User: The target is a gamma-glutamylcyclotransferase AIG2-like domain-containing protein from Candidatus Pelagibacteraceae, and its site consists mostly of strands and loops.

Target sequence: MIKALFVYGSLQPGAENEKYLKHIKGSWKEGYVLGNLVTEGWGSKIGFPVIRLNNKGDQIKGWLLESDELDRNWKMLDEFEGEEYKRSVTDIYLKDGSKQLAYIYELNE

Starting antibody Fv: VH: QVQLVQSGAELKKPGASVKLSCKASGYTFTDDDISWVKQATGQGLEWIGEIDPDDGGTYYNEKFKGRATLTADKSTSTAYMELRSLRSEDSAVYFCARMDPLFYFDIWGTGTTVTVSS VL: DIQMTQSPSSLSASVGDRVTITCKASDHVFNQLAWYQQKPGQAPRLLISGASKLETGVPSRFSGSGTGKDYTLTISSLQPEDFATYYCQQNILVPKTFGGGTKVEIK

Predicted structure:
């Protein structure tokens, strides 16, 4: 069972919408995901990044949240991200050279 | 008062190595990443890489990978950068900088001048 | 990699002038852009994060704007202490990259 979420936009620590994750007990690690930033989605129109996953894409920085509490928060997070995003699974590349599977919100095509 | 204090100027010959230090004070050293930035004379700023002092994890600019090594010592709150196989184009001021959670450099070190000449 | 192109590379201005510096990215940086000020012999100082957020202690005459690939730093009324070199920096992709700098000189 995957108990991790990677955030690369407004949900990041210190970003505009961090409050939606601040109540979740867990650990945070810096990482990157492979993909391409796109101009589509409500977030890209107002300056928030939207990714299309691509194993041959760019290295896009963000934060990995690991938490047992994510299971009871997915509905709220899915509603916050809305219909322009979908929750997918991908590899996150960590600074220690390891990689870890996590959920991510990417462009819903 | 948050500070990053860097080691003094270095004069080196081509082919040598240099290890620069960056001592942090006024905050919890392991809470924030440290980046290293090069500024050569007459040129702008170039990111070398960053280290997480808590676990020693690093990202490098590919241009410096293989020649630069970043380390950190939690017991002395000190970050280090070693640059090997020095050349004249490595002559520069090297800064360390603290990263905030959105990866901006909010506190900069004093800079260390490295001069490489035969 | 994202290249950051600043213009102009240098400018001369008088105290009280309005100064505008531009930064163009080779790809979208989604407002993950900083502006730094550097005076001779000193370390850079973070002025603006997130394209437009003024950092604590930075005078309100500094402002940042832009979206996508095109960003600006504006000094509304130049002061003697503002003569410096200004750098933009993107931090959405690895590696982080800086613009080439804009030197602001007194006329």

How should I read the results?

Model: All structures and binding effects are computed, with none tested experimentally. Numbering is sequential along each chain. Each variant is compared with the template, the best design so far.

User: Might the light-chain asparagine 91 to leucine variant be expected to bind more poorly?

Model: Asn91 has no stable target contact, but yes, far poorer binding is expected. No reliable pose emerges, perhaps because asparagine supports its loop's shape.

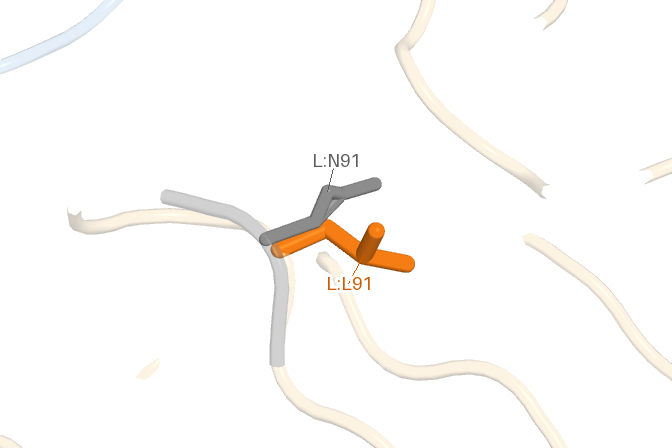
Light-chain asparagine 91 to leucine, old side chain gray and new orange, with no target residues (otherwise blue) close enough to draw. Each close-up shows one of several predicted models, with close polar atoms joined by dashes; the text goes by what most predictions agree on, which may be fewer bonds.

User: If the binder carried heavy-chain phenylalanine 105 to leucine, would binding get stronger?

Model: Phe105, in CDR-H3, makes no lasting target contact. Yes, predicted binding strengthens, and this becomes the template. Leucine makes none either, but heavy-chain Tyr59 gains a hydrogen bond to the target's Tyr32 backbone, suggesting an indirect effect.

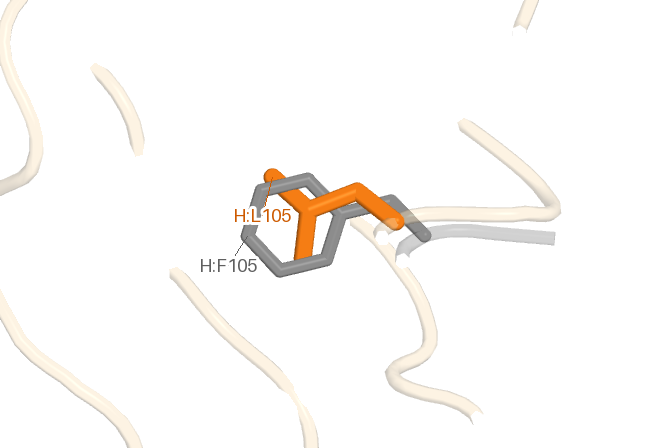
Heavy-chain phenylalanine 105 to leucine, with no target residue nearby.

User: Comment on whether light-chain leucine 93 to arginine favours or disfavours binding.

Model: Leu93, in CDR-L3, rests against target Asp58 and Ile60. The mutation strongly disfavours predicted binding. Arginine keeps both contacts and adds a salt bridge with Asp58, so the contacts don't explain the loss.

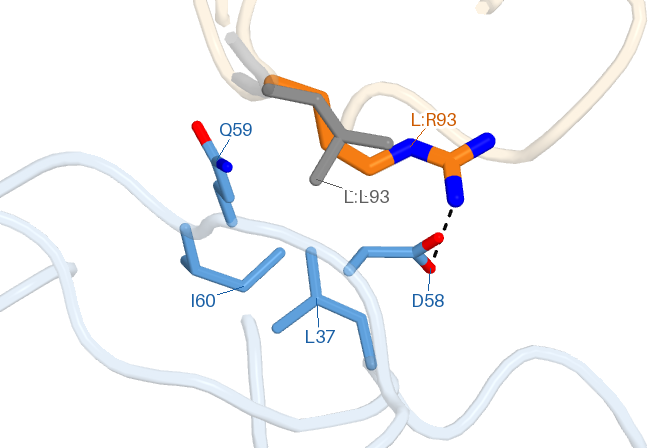
Light-chain leucine 93 to arginine, beside target Asp58 and Ile60.

User: Might binding be poorer with heavy-chain aspartate 100 to threonine plus light-chain phenylalanine 30 to tyrosine, glutamine 32 to lysine and glutamate 55 to glutamine?

Model: Phe30, in CDR-L1, covers a largely hydrophobic target patch: Leu37, Ser44, Gly47, Phe48 and Pro49. Gln32 grazes target Tyr8 and Pro49, while Asp100 and Glu55 lack stable contacts. Yes, much poorer binding is expected, with no dependable pose and no single mutation to blame.

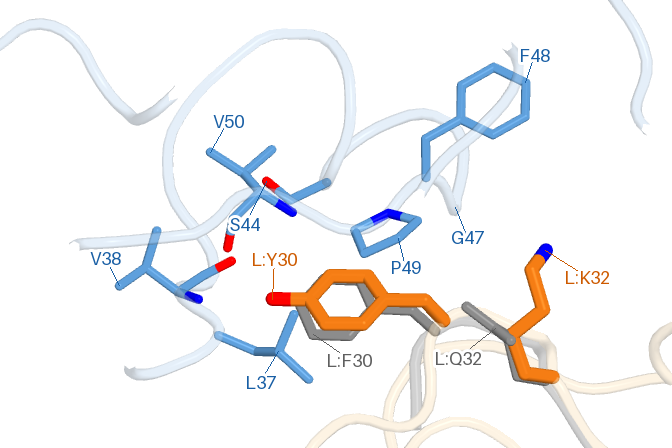
Light-chain phenylalanine 30 to tyrosine and glutamine 32 to lysine, overlaid on the template's pose near target Leu37 and Pro49.

User: Would binding strengthen with heavy-chain tyrosine 59 to asparagine and leucine 102 to aspartate, plus light-chain isoleucine 92 to leucine and leucine 93 to valine?

Model: Tyr59, in CDR-H2, lies against target Gly31, Tyr32, Lys61, Leu94 and Lys95. Leu102 meets target Gln12, Gly14 and Ala15; Ile92 meets target Leu37 and Lys61; Leu93 meets target Asp58 and Ile60. No, predicted binding weakens sharply. The pose is uncertain, possibly through lost nonpolar packing.

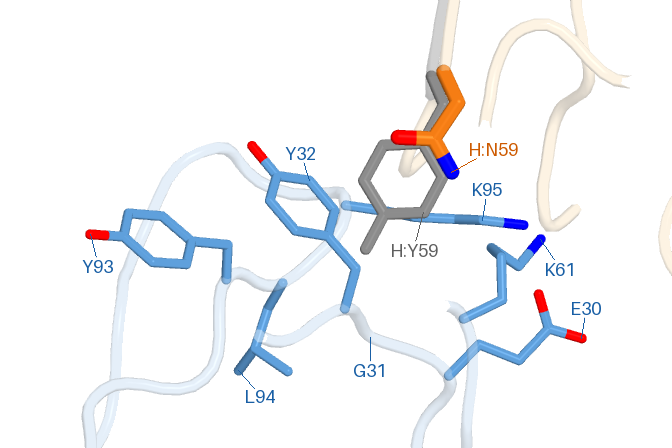
Heavy-chain tyrosine 59 to asparagine, overlaid on the template's pose near target Tyr32 and Lys95.

User: Comment on heavy-chain methionine 99 to lysine with light-chain phenylalanine 30 to histidine, glutamine 32 to asparagine and glutamate 55 to glutamine.

Model: Met99 brushes target Lys61, Phe30 covers the hydrophobic patch, Gln32 skims its edge and Glu55 has no regular partner. The combination strongly disfavours modelled binding, leaving no trustworthy pose. A positive charge near target Lys61 may contribute.

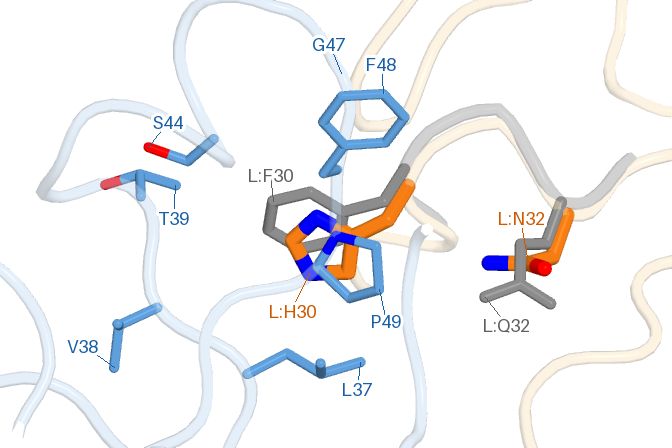
Light-chain phenylalanine 30 to histidine and glutamine 32 to asparagine, overlaid on the template's pose near target Phe48 and Pro49.

User: Might binding suffer with heavy-chain tyrosine 59 to phenylalanine and leucine 102 to asparagine, plus light-chain phenylalanine 30 to threonine and leucine 93 to asparagine?

Model: All four original residues press against the target, and Tyr59 hydrogen-bonds to its backbone at Tyr32 and Tyr93. Yes, far poorer binding is expected. No clear pose forms, plausibly because both a hydroxyl and hydrophobic surface disappear.

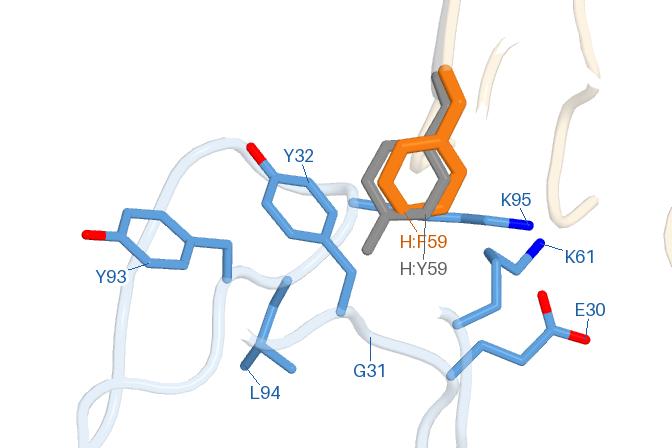
Heavy-chain tyrosine 59 to phenylalanine, overlaid on the template's pose near target Tyr32 and Tyr93.

User: Would heavy-chain glycine 57 to histidine, proline 101 to glutamate and leucine 102 to isoleucine, with light-chain phenylalanine 30 to valine, strengthen binding?

Model: Gly57 grazes target Lys95 and Asp96, and Pro101 contacts target Pro13 and Trp63. Leu102 meets the target's Gly14 loop, and Phe30 the hydrophobic patch. No, predicted binding weakens greatly, without a reliable pose. Losing proline's rigidity could be one cause.

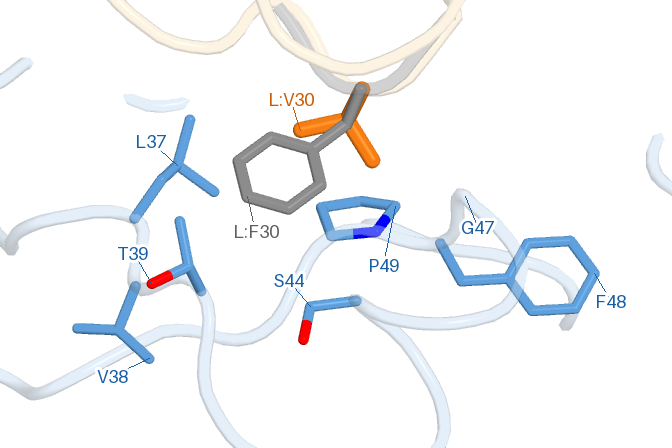
Light-chain phenylalanine 30 to valine, overlaid on the template's pose near target Leu37 and Phe48.

User: Does heavy-chain leucine 102 to phenylalanine favour or disfavour binding?

Model: Leu102, in CDR-H3, sits against target Gln12, Gly14 and Ala15. The mutation strongly disfavours predicted binding. Phenylalanine trades target Gln12 for Pro13, which heavy-chain Pro101 stops touching, and heavy-chain Asp55 nears the like-charged target Asp96. The ring seems too bulky here.

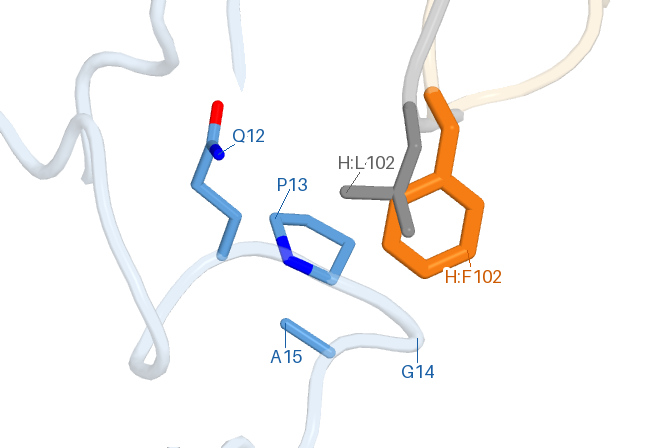
Heavy-chain leucine 102 to phenylalanine, beside target Gln12 through Ala15.

User: Might the heavy-chain aspartate 33 to glutamate variant bind more poorly?

Model: Asp33, in CDR-H1, forms a salt bridge with target Lys95, close to target Glu30. Yes, poorer binding is expected. Glutamate keeps the bridge but presses against both residues, so its extra length may increase repulsion from Glu30.

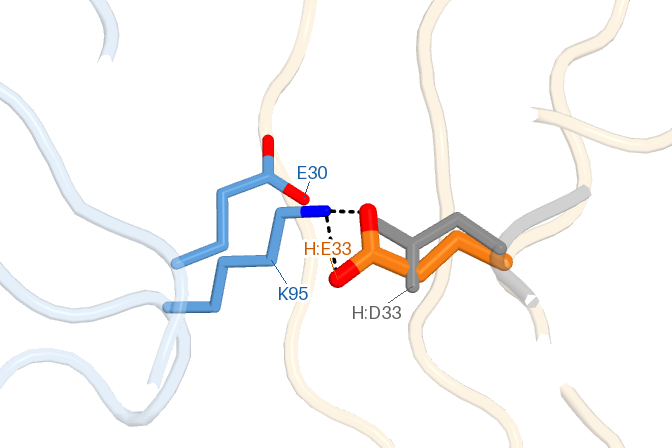
Heavy-chain aspartate 33 to glutamate, beside target Glu30 and Lys95.

User: Would binding get stronger with heavy-chain tyrosine 59 to threonine plus light-chain histidine 28 to asparagine, isoleucine 92 to leucine and leucine 93 to phenylalanine?

Model: Tyr59 spans target Tyr32 and Leu94, His28 touches target Thr39, and Ile92 and Leu93 meet target Leu37 and Ile60 respectively. No, computed binding is far weaker. The pose is unresolved, perhaps because several surfaces change shape together.

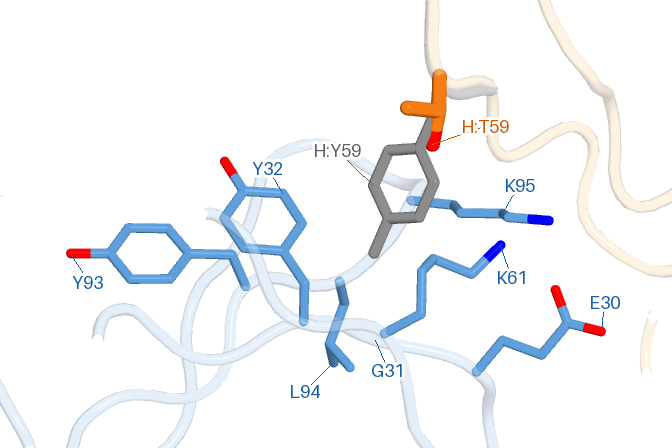
Heavy-chain tyrosine 59 to threonine, overlaid on the template's pose near target Tyr32 and Leu94.

User: Comment on heavy-chain tyrosine 59 to glycine and phenylalanine 103 to glycine, with light-chain phenylalanine 30 to threonine and isoleucine 92 to phenylalanine.

Model: Phe103 lies on target Glu30, Lys61, Gly62 and Trp63. Tyr59 also meets that lysine, while Phe30 and Ile92 share target Leu37. This strongly disfavours predicted binding. No convincing pose remains, probably reflecting the lost aromatic contacts.

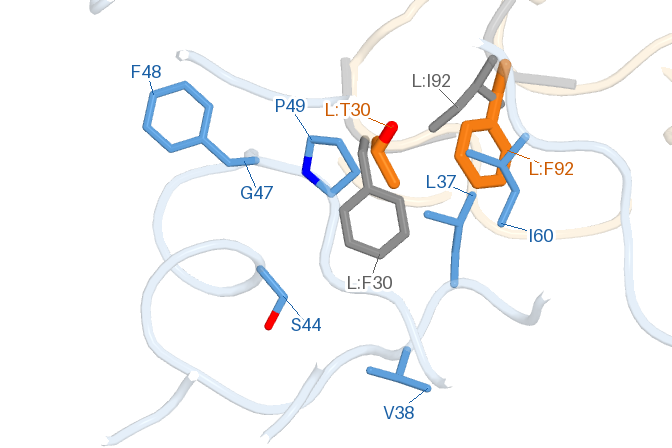
Light-chain phenylalanine 30 to threonine and isoleucine 92 to phenylalanine, overlaid on the template's pose near target Leu37 and Ile60.

User: Might light-chain phenylalanine 30 to glycine give poorer binding?

Model: Phe30 covers the patch around target Phe48. Yes, far poorer binding is expected, with no settled pose. This lone mutation suggests the ring is an anchor, though glycine may also loosen the loop.

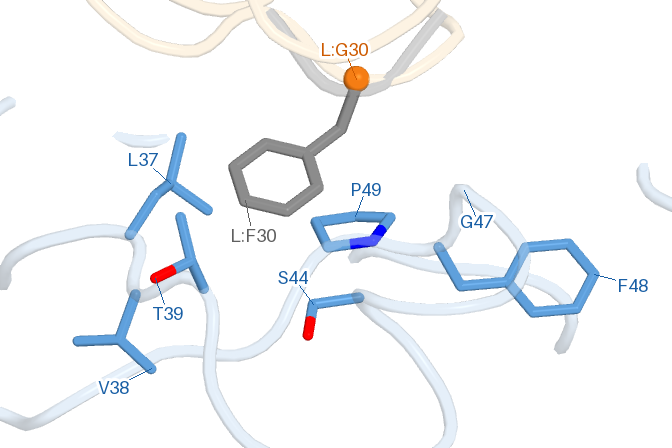
Light-chain phenylalanine 30 to glycine, overlaid on the template's pose near target Phe48 and Pro49.

User: Would binding strengthen with light-chain phenylalanine 30 to tyrosine, glutamine 32 to arginine, glutamate 55 to glutamine and lysine 96 to glycine?

Model: Phe30 occupies that patch, Gln32 brushes target Tyr8 and Pro49, and the others lack persistent contacts. Yes, predicted binding strengthens, making this the template. Tyr30 keeps most of the packing and hydrogen-bonds to the target's Val38 backbone, while Arg32 bonds to its Tyr8 backbone. Gln55 and Gly96 gain no contacts. The new bonds may help, but no mutation is isolated, and Tyr30 and Gln55 also appear in a variant predicted to be much weaker.

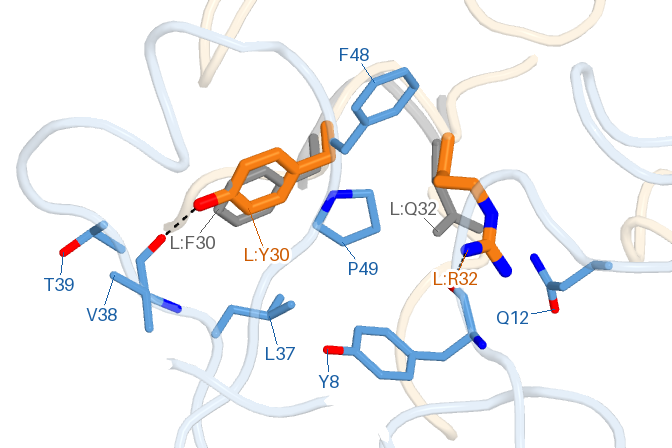
Light-chain phenylalanine 30 to tyrosine and glutamine 32 to arginine, beside target Tyr8, Val38 and Phe48.

User: Does light-chain proline 95 to asparagine favour or disfavour binding?

Model: Pro95 has no stable target contact. The mutation favours predicted binding and joins the template. Asn95 has none either, but light-chain Asp1, Tyr30 and Ile92 gain contacts with target Asp58, Gly47 and Pro49 respectively, while heavy-chain Tyr59 loses its hydrogen bond to target Tyr32. CDR-L3 may settle differently without proline.

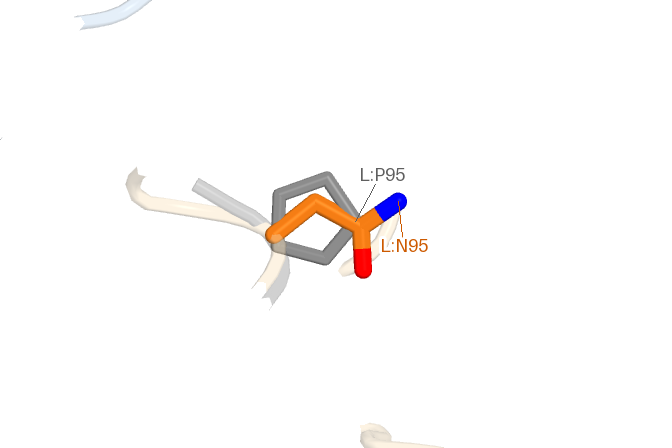
Light-chain proline 95 to asparagine, with no target residue nearby.

User: Which design is best overall?

Model: The current template, carrying heavy-chain Leu105 and light-chain Tyr30, Arg32, Gln55, Asn95 and Gly96. It is predicted to bind far better than the start, with a confidently modelled interface.

Its sequence: VH: QVQLVQSGAELKKPGASVKLSCKASGYTFTDDDISWVKQATGQGLEWIGEIDPDDGGTYYNEKFKGRATLTADKSTSTAYMELRSLRSEDSAVYFCARMDPLFYLDIWGTGTTVTVSS VL: DIQMTQSPSSLSASVGDRVTITCKASDHVYNRLAWYQQKPGQAPRLLISGASKLQTGVPSRFSGSGTGKDYTLTISSLQPEDFATYYCQQNILVNGTFGGGTKVEIK

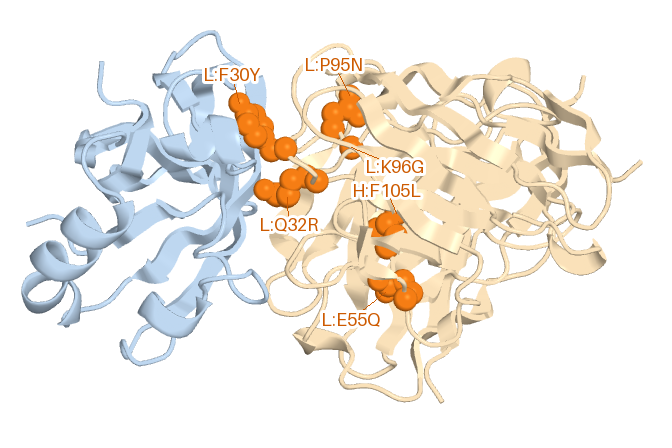
The final complex, target pale blue and binder pale orange, with mutated side chains as orange spheres.

User: What does this target want from a binder?

Model: In the light chain, the predictions favour an aromatic ring at 30 over the hydrophobic patch, aliphatic residues at 92 to 94, and possibly Tyr30 with Arg32 to reach the target's backbone. In the heavy chain, the favoured design keeps aromatic Tyr59 and Phe103, rigid Pro101, moderately sized Leu102, and acidic Asp33 and Glu50 facing target lysines. Heavy-chain Leu105 and light-chain Asn95 appear to help indirectly.

The predictions argue against glycine at light-chain 30, leucine at light-chain 91, arginine at light-chain 93, phenylalanine at heavy-chain 102, and a longer acid beside target Glu30.